Q: The target is adenylate kinase, with this sequence: MRLILLGPPGAGKGTQAGLLTKKHGIPQLSTGDMLRAAVAQQSEIGKRAKAVMDAGQLVSDEIVNQIVSERIDAPDCANGFILDGYPRTVPQAQALSQMLSGKGLKLDAVIELKVDENALVKRMESRVAETIAKGAQVRSDDNPEAFRKRLVEYREKTAPLSSYYAGTGELRIINGMAPVEEVTAEIERILVPA

The starting binder is an antibody Fv, VH and VL: VH: QVQLVQSGAEVKKPGASVKVSCKASGYNITNSSYHWVRQAPGQGLEWIGKIFPLNNPTHFNQKFEDRATLTVDRSTSTVYMELSSLRSEDTAVYYCAKSDYRAFGYWGQGTTVTVSS VL: DIQMTQSPSSLSASVGDRVTITCRTSGNIGYDLAWYQQKPGKAPKLLIYNANYLADAVPSRFSGSGSGTDYTLTISSLQPEDFATYYCQHSRRFPLTFGGGTKVEIK

Predicted structure:
Amino acid sequence: MRLILLGPPGAGKGTQAGLLTKKHGIPQLSTGDMLRAAVAQQSEIGKRAKAVMDAGQLVSDEIVNQIVSERIDAPDCANGFILDGYPRTVPQAQALSQMLSGKGLKLDAVIELKVDENALVKRMESRVAETIAKGAQVRSDDNPEAFRKRLVEYREKTAPLSSYYAGTGELRIINGMAPVEEVTAEIERILVPA
Amino acid sequence: QVQLVQSGAEVKKPGASVKVSCKASGYNITNSSYHWVRQAPGQGLEWIGKIFPLNNPTHFNQKFEDRATLTVDRSTSTVYMELSSLRSEDTAVYYCAKSDYRAFGYWGQGTTVTVSS
Amino acid sequence: DIQMTQSPSSLSASVGDRVTITCRTSGNIGYDLAWYQQKPGKAPKLLIYNANYLADAVPSRFSGSGSGTDYTLTISSLQPEDFATYYCQHSRRFPLTFGGGTKVEIK
């Protein structure tokens, strides 16, 4: 089981990743965790990443791609993995495709949790109203306008990636507004061999 | 806007080969799988095979595996299907299609191939 | 190979009728089913993907349902431009296969 989960804030991506990793005994692979692990292990790529980060620079796609490649070779990835935060761009997605093909592997699916953005904003508005009713302060990053802006930014950044995976046939759209159990069941059904 | 434009009609004799082109525009050819489907006169649709132009893996219907070849020219954004050892039963309209969401959202106009002695 | 059995093979209907076409598969294909419309001399046109998602610019009178092995295309109120042949197709595994088609004719 080799997956990418896509979804905006509030779509339940983290919940689904947690359920799937536990059920299938596969790791969730975040770029931050993979970078930290490579640095801690002092692998050759980890040393290169550390040097770049210590210089206050962003880690290149070349370094990130190699860290991902080494990570998925680990024994705990033998039954699969869930990628989180990678790929973020079409070039990274193409690099991942070539990386997996070179290992005799492929993605089983790219799951996009589709949401009703207006419904998510309304849920945020209701939570803000409850916070105010309890006499608590609304944090600057928890207001409906900030949340809507994050949704728009997510969609704009992700649209090219979703379009790419739609074209490869790997993208599967799932109703992210459905109950957690229904979303999990639909993901499992997509992955069942015919 | 995505367009798939196929080469013109072909008339061939049994035993010959045919190569049909499918030029893609309005989309990066490396971002999609491309499929070939045929339809004999008065018949249904039959899948031939697919190619993914990024690294050129192919899959074929076993019926065609020994006779069909799919290739791509990235510089011209063109996918090709070649069918060899033609028989009269290969007379059909041949379509190329772009796959999106595991379905064929965009189709070429079709290329009629007639195999007769 | 997964066999796609479409029924009926043809039907006659009047404008405004509700039309139902079924597709049964020999193996579980989950939601990996598409529906196409084809008019004489034309390439097929995608109507439904992922069993129940409406393709772009397809009228809302078209809908798809089902999962597993049993699928339905429904036209809620048949229009004059809907007289065509309809095909189901699975994309679960290779080879991809199509149903035999359902010809919808004017009564």
């Amino acid at each position: 089981m080799r997956l990418i989960l896509l979804g905006p804030p509030g779509a339940g991506k983290g919940t689904q990743a947690g359920l799937l990793t536990k059920k299938h005994g596969i790791p969730q692979l975040s770029t931050g965790d993979m970078l930290r692990a490579a640095v801690a292990q002092q692998s050759e790529i980890g040393k290169r990443a550390k040097a770049v980060m210590d210089a206050g620079q962003l880690v290149s796609d070349e370094i990130v791609n190699q860290i991902v490649s080494e990570r998925i070779d680990a024994p705990d990835c033998a039954n699969g993995f869930i990628l989180d935060g990678y790929p973020r761009t079409v070039p990274q997605a193409q690099a991942l495709s070539q990386m997996l093909s070179g290992k005799g592997l492929k993605l089983d699916a790219v799951i996009e949790l589709k949401v009703d953005e207006n419904a998510l904003v309304k849920r945020m508005e209701s939570r803000v109203a409850e916070t105010i009713a309890k006499g608590a302060q609304v944090r600057s990053d928890d207001n409906p306008e900030a949340f809507r802006k994050r949704l728009v930014e997510y969609r704009e950044k992700t649209a090219p990636l979703s379009s790419y995976y739609a074209g490869t046939g790997e993208l599967r759209i799932i109703n992210g507004m459905a109950p957690v159990e229904e979303v999990t069941a639909e993901i499992e059904r997509i992955l069942v061999p015919a | 806007q995505v367009q798939l434009v196929q080469s013109g009609a072909e008339v061939k004799k049994p035993g010959a080969s045919v190569k049909v082109s499918c030029k893609a525009s309005g989309y990066n050819i490396t971002n999609s799988s491309y499929h070939w489907v045929r339809q004999a006169p008065g018949q249904g649709l039959e899948w031939i095979g697919k190619i993914f132009p990024l690294n050129n893996p192919t899959h074929f219907n076993q019926k065609f595996e020994d006779r069909a070849t799919l290739t791509v020219d990235r510089s011209t954004s063109t996918v090709y299907m070649e069918l060899s050892s033609l028989r009269s039963e290969d007379t059909a309209v041949y379509y190329c299609a772009k796959s999106d969401y595991r379905a064929f959202g965009y189709w070429g106009q079709g290329t009629t191939v007639t195999v007769s002695s | 190979d997964i066999q796609m059995t479409q029924s009926p093979s043809s039907l006659s209907a009047s404008v405004g009728d509700r039309v139902t076409i079924t597709c049964r598969t020999s193996g579980n294909i989950g939601y990996d089913l598409a529906w196409y419309q084809q008019k004489p001399g034309k390439a097929p046109k995608l109507l439904i993907y992922n069993a129940n998602y409406l393709a772009d610019a397809v009228p809302s009178r078209f809908s798809g349902s089902g999962s597993g092995t049993d699928y339905t295309l429904t036209i809620s109120s048949l229009q004059p431009e809907d007289f065509a042949t309809y095909y189901c197709q699975h994309s679960r595994r290779f080879p991809l296969t199509f149903g035999g088609g359902t010809k919808v004719e004017i009564k």

Which site are we considering?

A: A mostly helical patch of the target: V90 to S101, S163 to T168 and E186 to I190, along with loop residues G169, V192 and P193 and the strand from L171 to I173. Numbering is sequential along each chain, and residues labelled VH or VL belong to the binder. All structures and effects of edits here are computed predictions, not measurements. The starting design has no reliable pose, so its contacts are unknown.

Q: Characterise the predicted binding outcome of VL G30R with VL R93S, in CDR-L1 and CDR-L3.

A: Predicted binding is impaired. The edits move a positive charge between loops, but there is still no settled pose to explain the result. The start remains the running best.

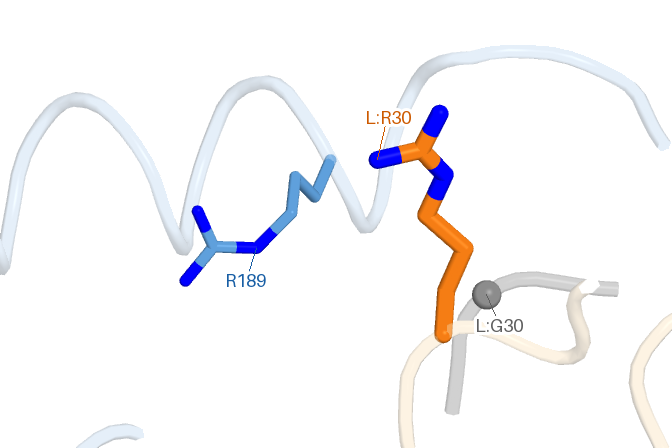
VL G30R near target R189, with the old side chain gray, the new one orange and target residues blue. Throughout, dashed lines are the polar contacts of just the one model drawn; only those that persist from model to model count as bonds in the text.

Q: Would VH Y101A in CDR-H3, with VL Y31F in CDR-L1, be expected to raise or lower binding?

A: Lower it, the prediction suggests. One tyrosine loses its ring and the other its hydroxyl, but without a dependable pose neither loss can be tied to a contact.

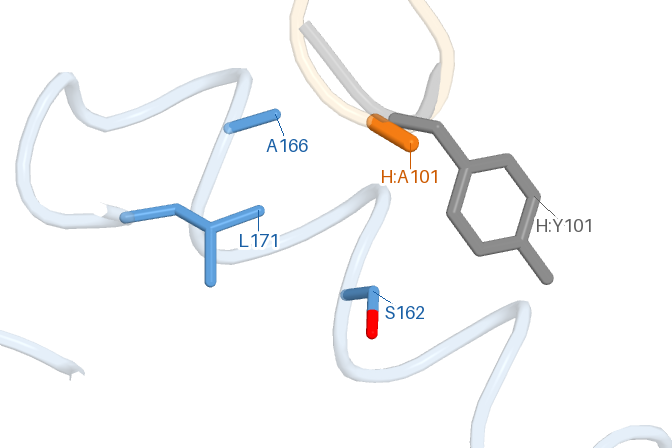
VH Y101A near target S162, A166 and L171, with the old binder laid onto the new pose.

Q: My colleague thinks VH N31Q in CDR-H1, with VH Y101F, is predicted to bind more poorly than the running best. Is that true?

A: Yes, according to the prediction. Both edits are conservative, lengthening an amide side chain and removing a hydroxyl. Placement stays uncertain, and so does the cause.

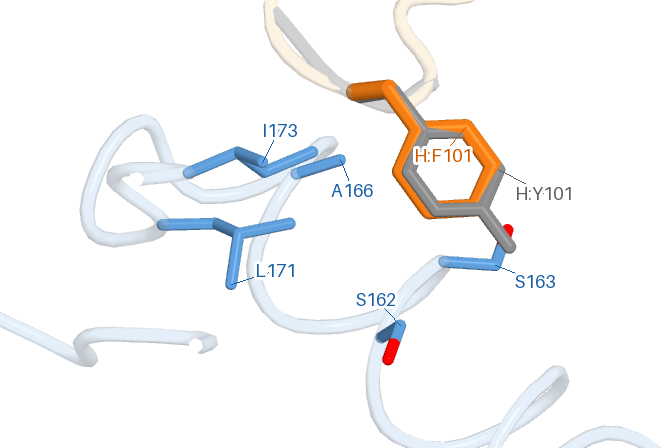
VH Y101F near target S163, A166, L171 and I173, with the old binder laid onto the new pose.

Q: What is the outcome of VH F52I with VH L54H, both in CDR-H2?

A: Weaker predicted binding. The loop gives up hydrophobic surface, though no trustworthy pose shows whether that matters. The start is kept.

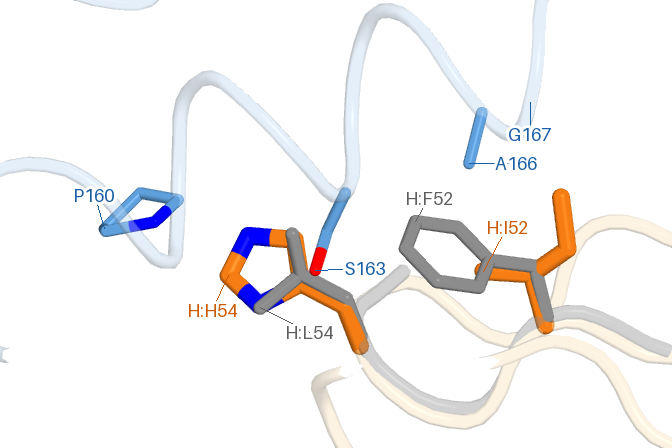
VH L54H and VH F52I near target P160, S163, A166 and G167, with the old binder laid onto the new pose.

Q: Is VH S33Y in CDR-H1, with VL Y53T in CDR-L2, predicted to raise or lower binding?

A: It is expected to raise it, and a defined pose appears. VH Y33 makes a backbone-to-backbone hydrogen bond with target G167 and rests against T168, while VL T53 makes no lasting contact. The larger ring may help seat the loop on this helix end, although the edits are not separated. Both carry forward in the new running best.

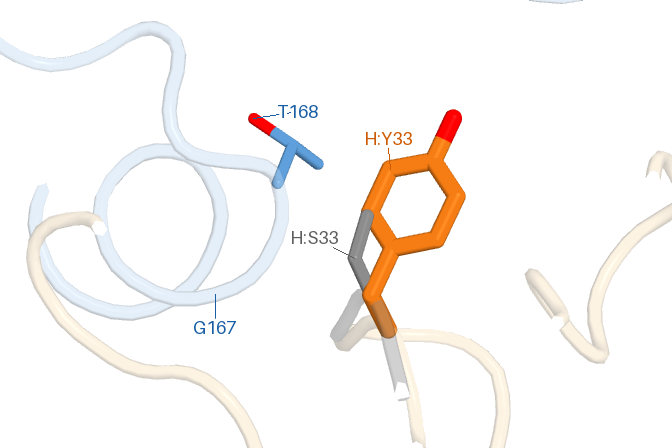
VH S33Y with target G167 and T168.

Q: In CDR-H3, VH S99 grazes target A166 and G167. VH Y101 bonds backbone to backbone with A166 and packs against A166, L171 and I173. Is my colleague right that VH S99T with VH Y101M is expected to bind more poorly?

A: No, it is predicted to bind more strongly. VH T99 packs against G167, and VH M101 keeps the tyrosine's contacts. Elsewhere, VH Y27 gains a hydrogen bond to the backbone of target S163, and VL Y31 comes to rest on R189. Threonine's extra methyl may fill space beside the glycine, and flexible methionine plausibly suits the aliphatic patch. The pair joins the running best.

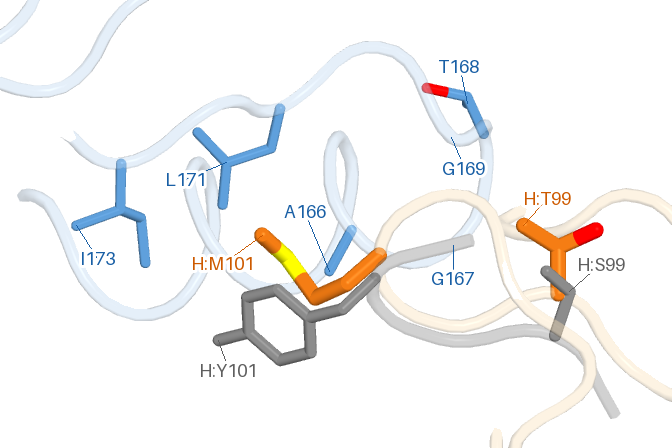
VH Y101M and VH S99T with target A166, G167, L171 and I173.

Q: VH F104 in CDR-H3 has no steady target contact, and VL Y31 lies on target R189. Characterise VH F104L with VL Y31E.

A: Predicted binding is badly impaired, and the pose becomes unreliable. Glutamate might pair with R189, but it lacks a ring to lay against the arginine and could be repelled by target E186. VH F104L may also contribute.

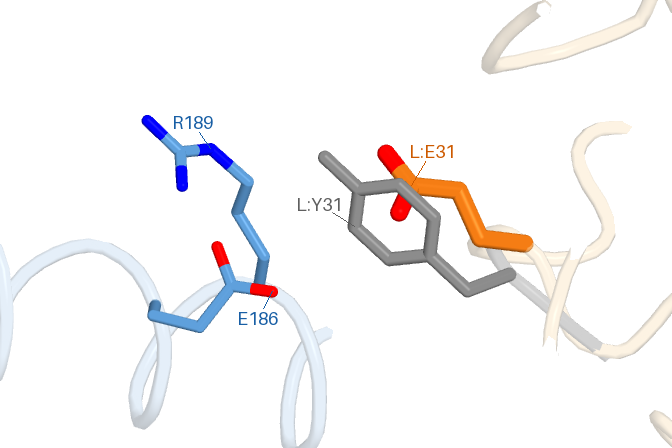
VL Y31E near target E186 and R189, with the variant laid onto the earlier design's pose.

Q: Suppose VL Y31E, again replacing the ring on R189, comes with VL T53Y, where the threonine has no stable contact. Is predicted binding higher or lower?

A: Much lower in the prediction, with no clear pose. The shared edit makes VL Y31E the likelier culprit in both designs.

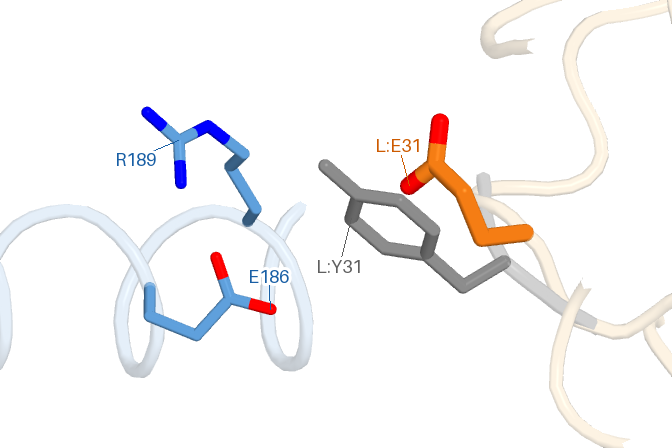
VL Y31E near target E186 and R189, with the variant superimposed on the earlier design's pose.

Q: VH R102 in CDR-H3 hydrogen-bonds to the backbone of target G169 and packs against G169 and R172, despite sharing the latter's charge. My colleague thinks VH R102S with VL Y31E is predicted to bind more poorly. Is it?

A: Yes, far more poorly in the prediction, and no firm pose remains. Serine would ease the repulsion but probably lacks the reach for those contacts. With VL Y31E present, its own effect is unclear.

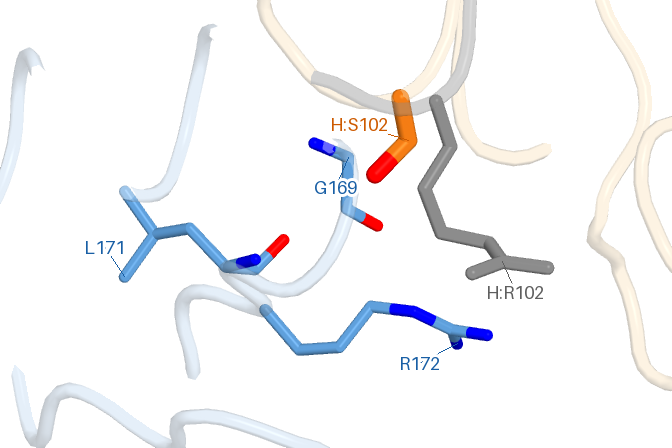
VH R102S near target G169, L171 and R172, with the variant laid onto the earlier design's pose.

Q: VH F52 packs against target Y164 and T168. What comes of VH F52L with VL Y31T, at the R189 contact?

A: A large fall in predicted binding, and an uncertain pose. Both sites trade a flat ring for a smaller branched group, which may cover the target less well. Threonine is neutral, so added charge cannot explain every setback involving VL 31.

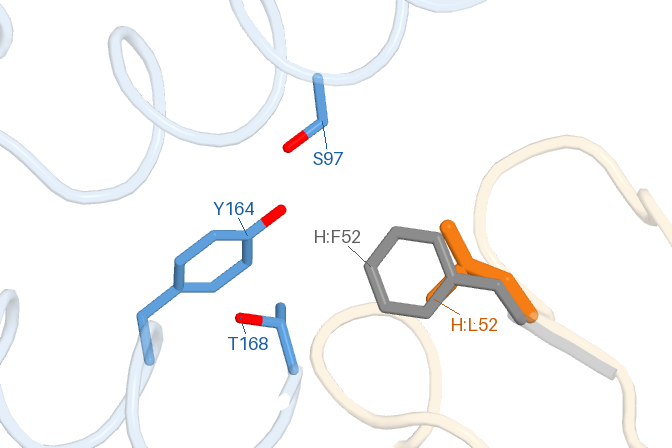
VH F52L near target S97, Y164 and T168, with the variant laid onto the earlier design's pose.

Q: VH L54 lies against target Q94 and Q98. Would VH L54H, with VL Y31H beside R189, be expected to raise or lower binding?

A: It is predicted to lower it sharply, again without a credible pose. Histidine is more polar than leucine and shorter than tyrosine, so either contact could suffer. Every replacement of VL Y31 so far accompanies a loss, which suggests tyrosine matters, though it is never changed alone.

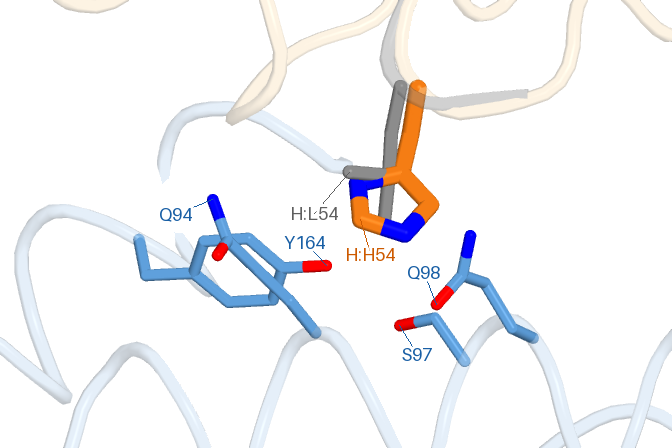
VH L54H near target Q94, S97 and Q98, with the variant laid onto the earlier design's pose.

Q: VH Y27 in CDR-H1 bonds to the backbone of target S163. VL R92 in CDR-L3 bonds to the backbone of V192, packs against A194 and sits near the like-charged R172. Is VH Y27N with VL R92T predicted to be a poorer binder, as my colleague thinks?

A: Yes, it is modelled as far poorer, with no settled pose. Both replacements can form hydrogen bonds but may be too short to reach those backbones. The running best stands.

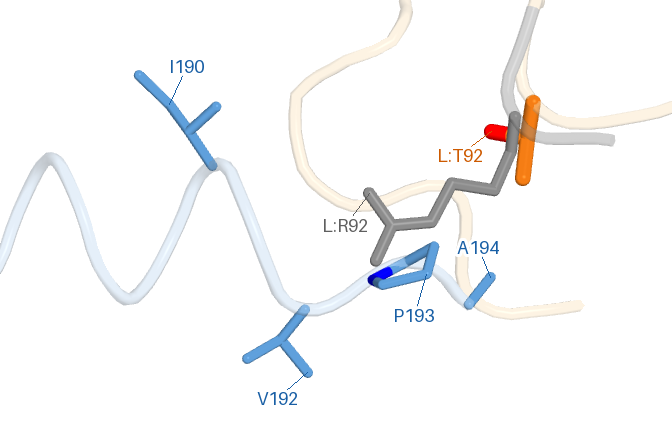
VL R92T near target I190, V192, P193 and A194.

Q: Neither VH P57 in CDR-H2 nor VL T53 touches the target consistently. Characterise VH P57A with VL T53Y.

A: Predicted binding improves. The restored VL Y53 hydrogen-bonds to the backbone of target I173, a strand that threonine probably cannot reach. VH A57 stays out of contact, though removing proline could relax its loop, and VH F52 loses its packing on Y164. Both edits carry forward. The result also suggests that VL T53Y was not to blame when paired with VL Y31E.

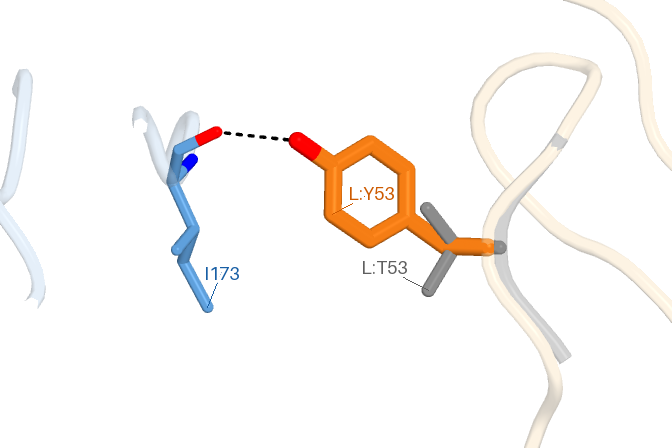
VL T53Y with target I173.

Q: VH N31 hydrogen-bonds to target Q94 and packs against Y164, while VL N50 in CDR-L2 just brushes R172. Is VH N31D with VL N50V predicted to raise or lower binding?

A: It is expected to lower it greatly, leaving the pose undefined. Aspartate loses the amide's hydrogen-bond donor and brings a charge against Y164, while valine puts a nonpolar group near an arginine. Either could be responsible.

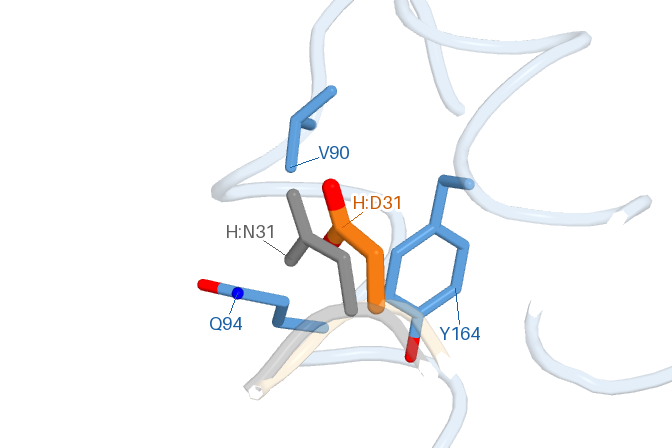
VH N31D near target V90, Q94 and Y164, with the variant laid onto the earlier design's pose.

Q: VH F104 and VL L96, in CDR-L3, have no regular target contact. My colleague says VH F104L with VL L96Y is expected to bind more poorly. True?

A: No, stronger binding is predicted, and this becomes the running best. Neither new residue holds onto the target, so contacts do not explain the gain. Repacking between VH and VL is one possibility. VH F104L is tolerated here, which casts further suspicion on its earlier partner, VL Y31E.

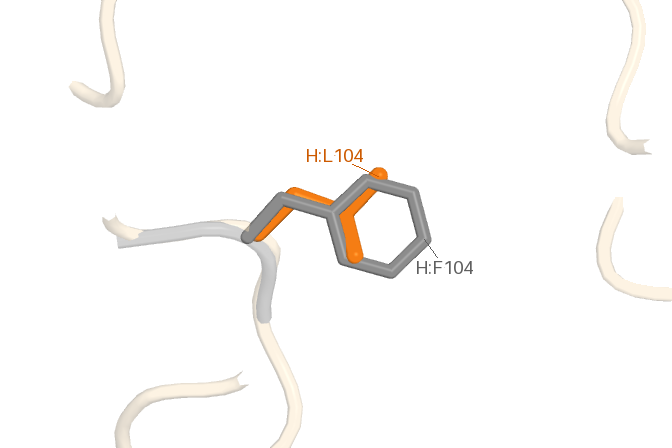
VH F104L, with no target residue close enough to be drawn.

Q: VH Y27 still bonds to the backbone of target S163, and VH N55 in CDR-H2 skims S97 and S101. What is the outcome of VH Y27F with VH N55F?

A: Severely impaired predicted binding. VH F55 packs against S97 and Q98, but VH F27, lacking the hydroxyl, has no steady contact. Also lost are VH T30's hydrogen bond to Q94, VH S32's to the G167 backbone and VH L54's packing on Q98. The missing anchor or the added bulk may shift both loops. Neither edit is kept.

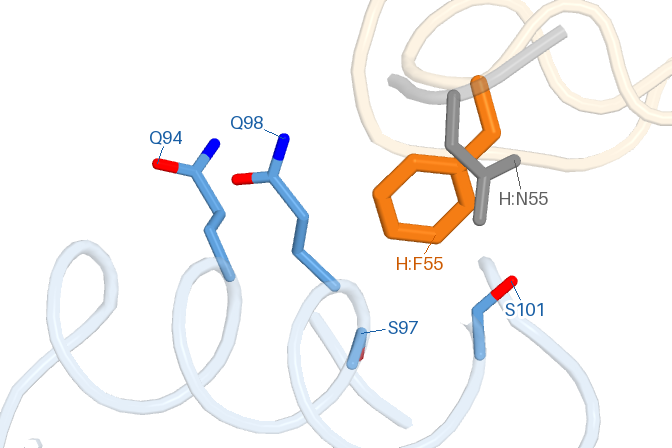
VH N55F with target Q94, S97, Q98 and S101.

Q: Which design is best overall?

A: The one carrying VH S33Y, P57A, S99T, Y101M and F104L, plus VL L96Y, with VL 53 back at its original tyrosine. It has a confident modelled interface and far better predicted binding than the start. Its sequence is: VH: QVQLVQSGAEVKKPGASVKVSCKASGYNITNSYYHWVRQAPGQGLEWIGKIFPLNNATHFNQKFEDRATLTVDRSTSTVYMELSSLRSEDTAVYYCAKTDMRALGYWGQGTTVTVSS VL: DIQMTQSPSSLSASVGDRVTITCRTSGNIGYDLAWYQQKPGKAPKLLIYNANYLADAVPSRFSGSGSGTDYTLTISSLQPEDFATYYCQHSRRFPYTFGGGTKVEIK

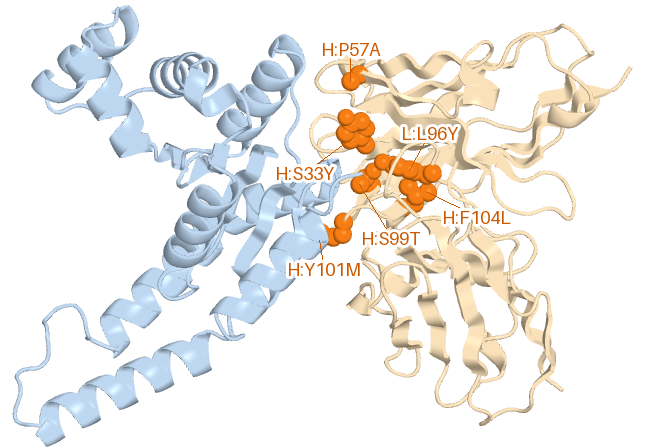
The whole final complex, with the target pale blue, the binder pale orange and side chains that differ from the start as orange spheres.

Q: What does this target want from a binder?

A: The predictions favor a close fit around target A166 to G169. VH Y33 and M101 bond there backbone to backbone, VH S32 and R102 add hydrogen bonds to the target backbone, and compact VH T99 packs against G167. Hydrophobic side chains suit the neighbouring surface: VH M101 on L171 and I173, VH F52 on T168, and VH L54 along Q94 and Q98.

Around that centre, they favor neutral polar groups at VH T30 and N31 for Q94, and long hydrogen-bond donors at VH Y27 and VL R92 for the S163 and V192 backbones. VL Y31 packs against E186 and R189 and hydrogen-bonds to the latter. Acidic VL D32 forms a salt bridge with R172, perhaps offsetting the binder's nearby arginines.

Since every edit comes paired, the cautions are inferences. The predictions discourage replacing VL Y31, removing VH Y27's hydroxyl, shortening VH R102 or VL R92, and swapping VH F52 or L54 for smaller or more polar residues. They also weigh against a negative charge at VH 31 and a bulky ring at VH 55.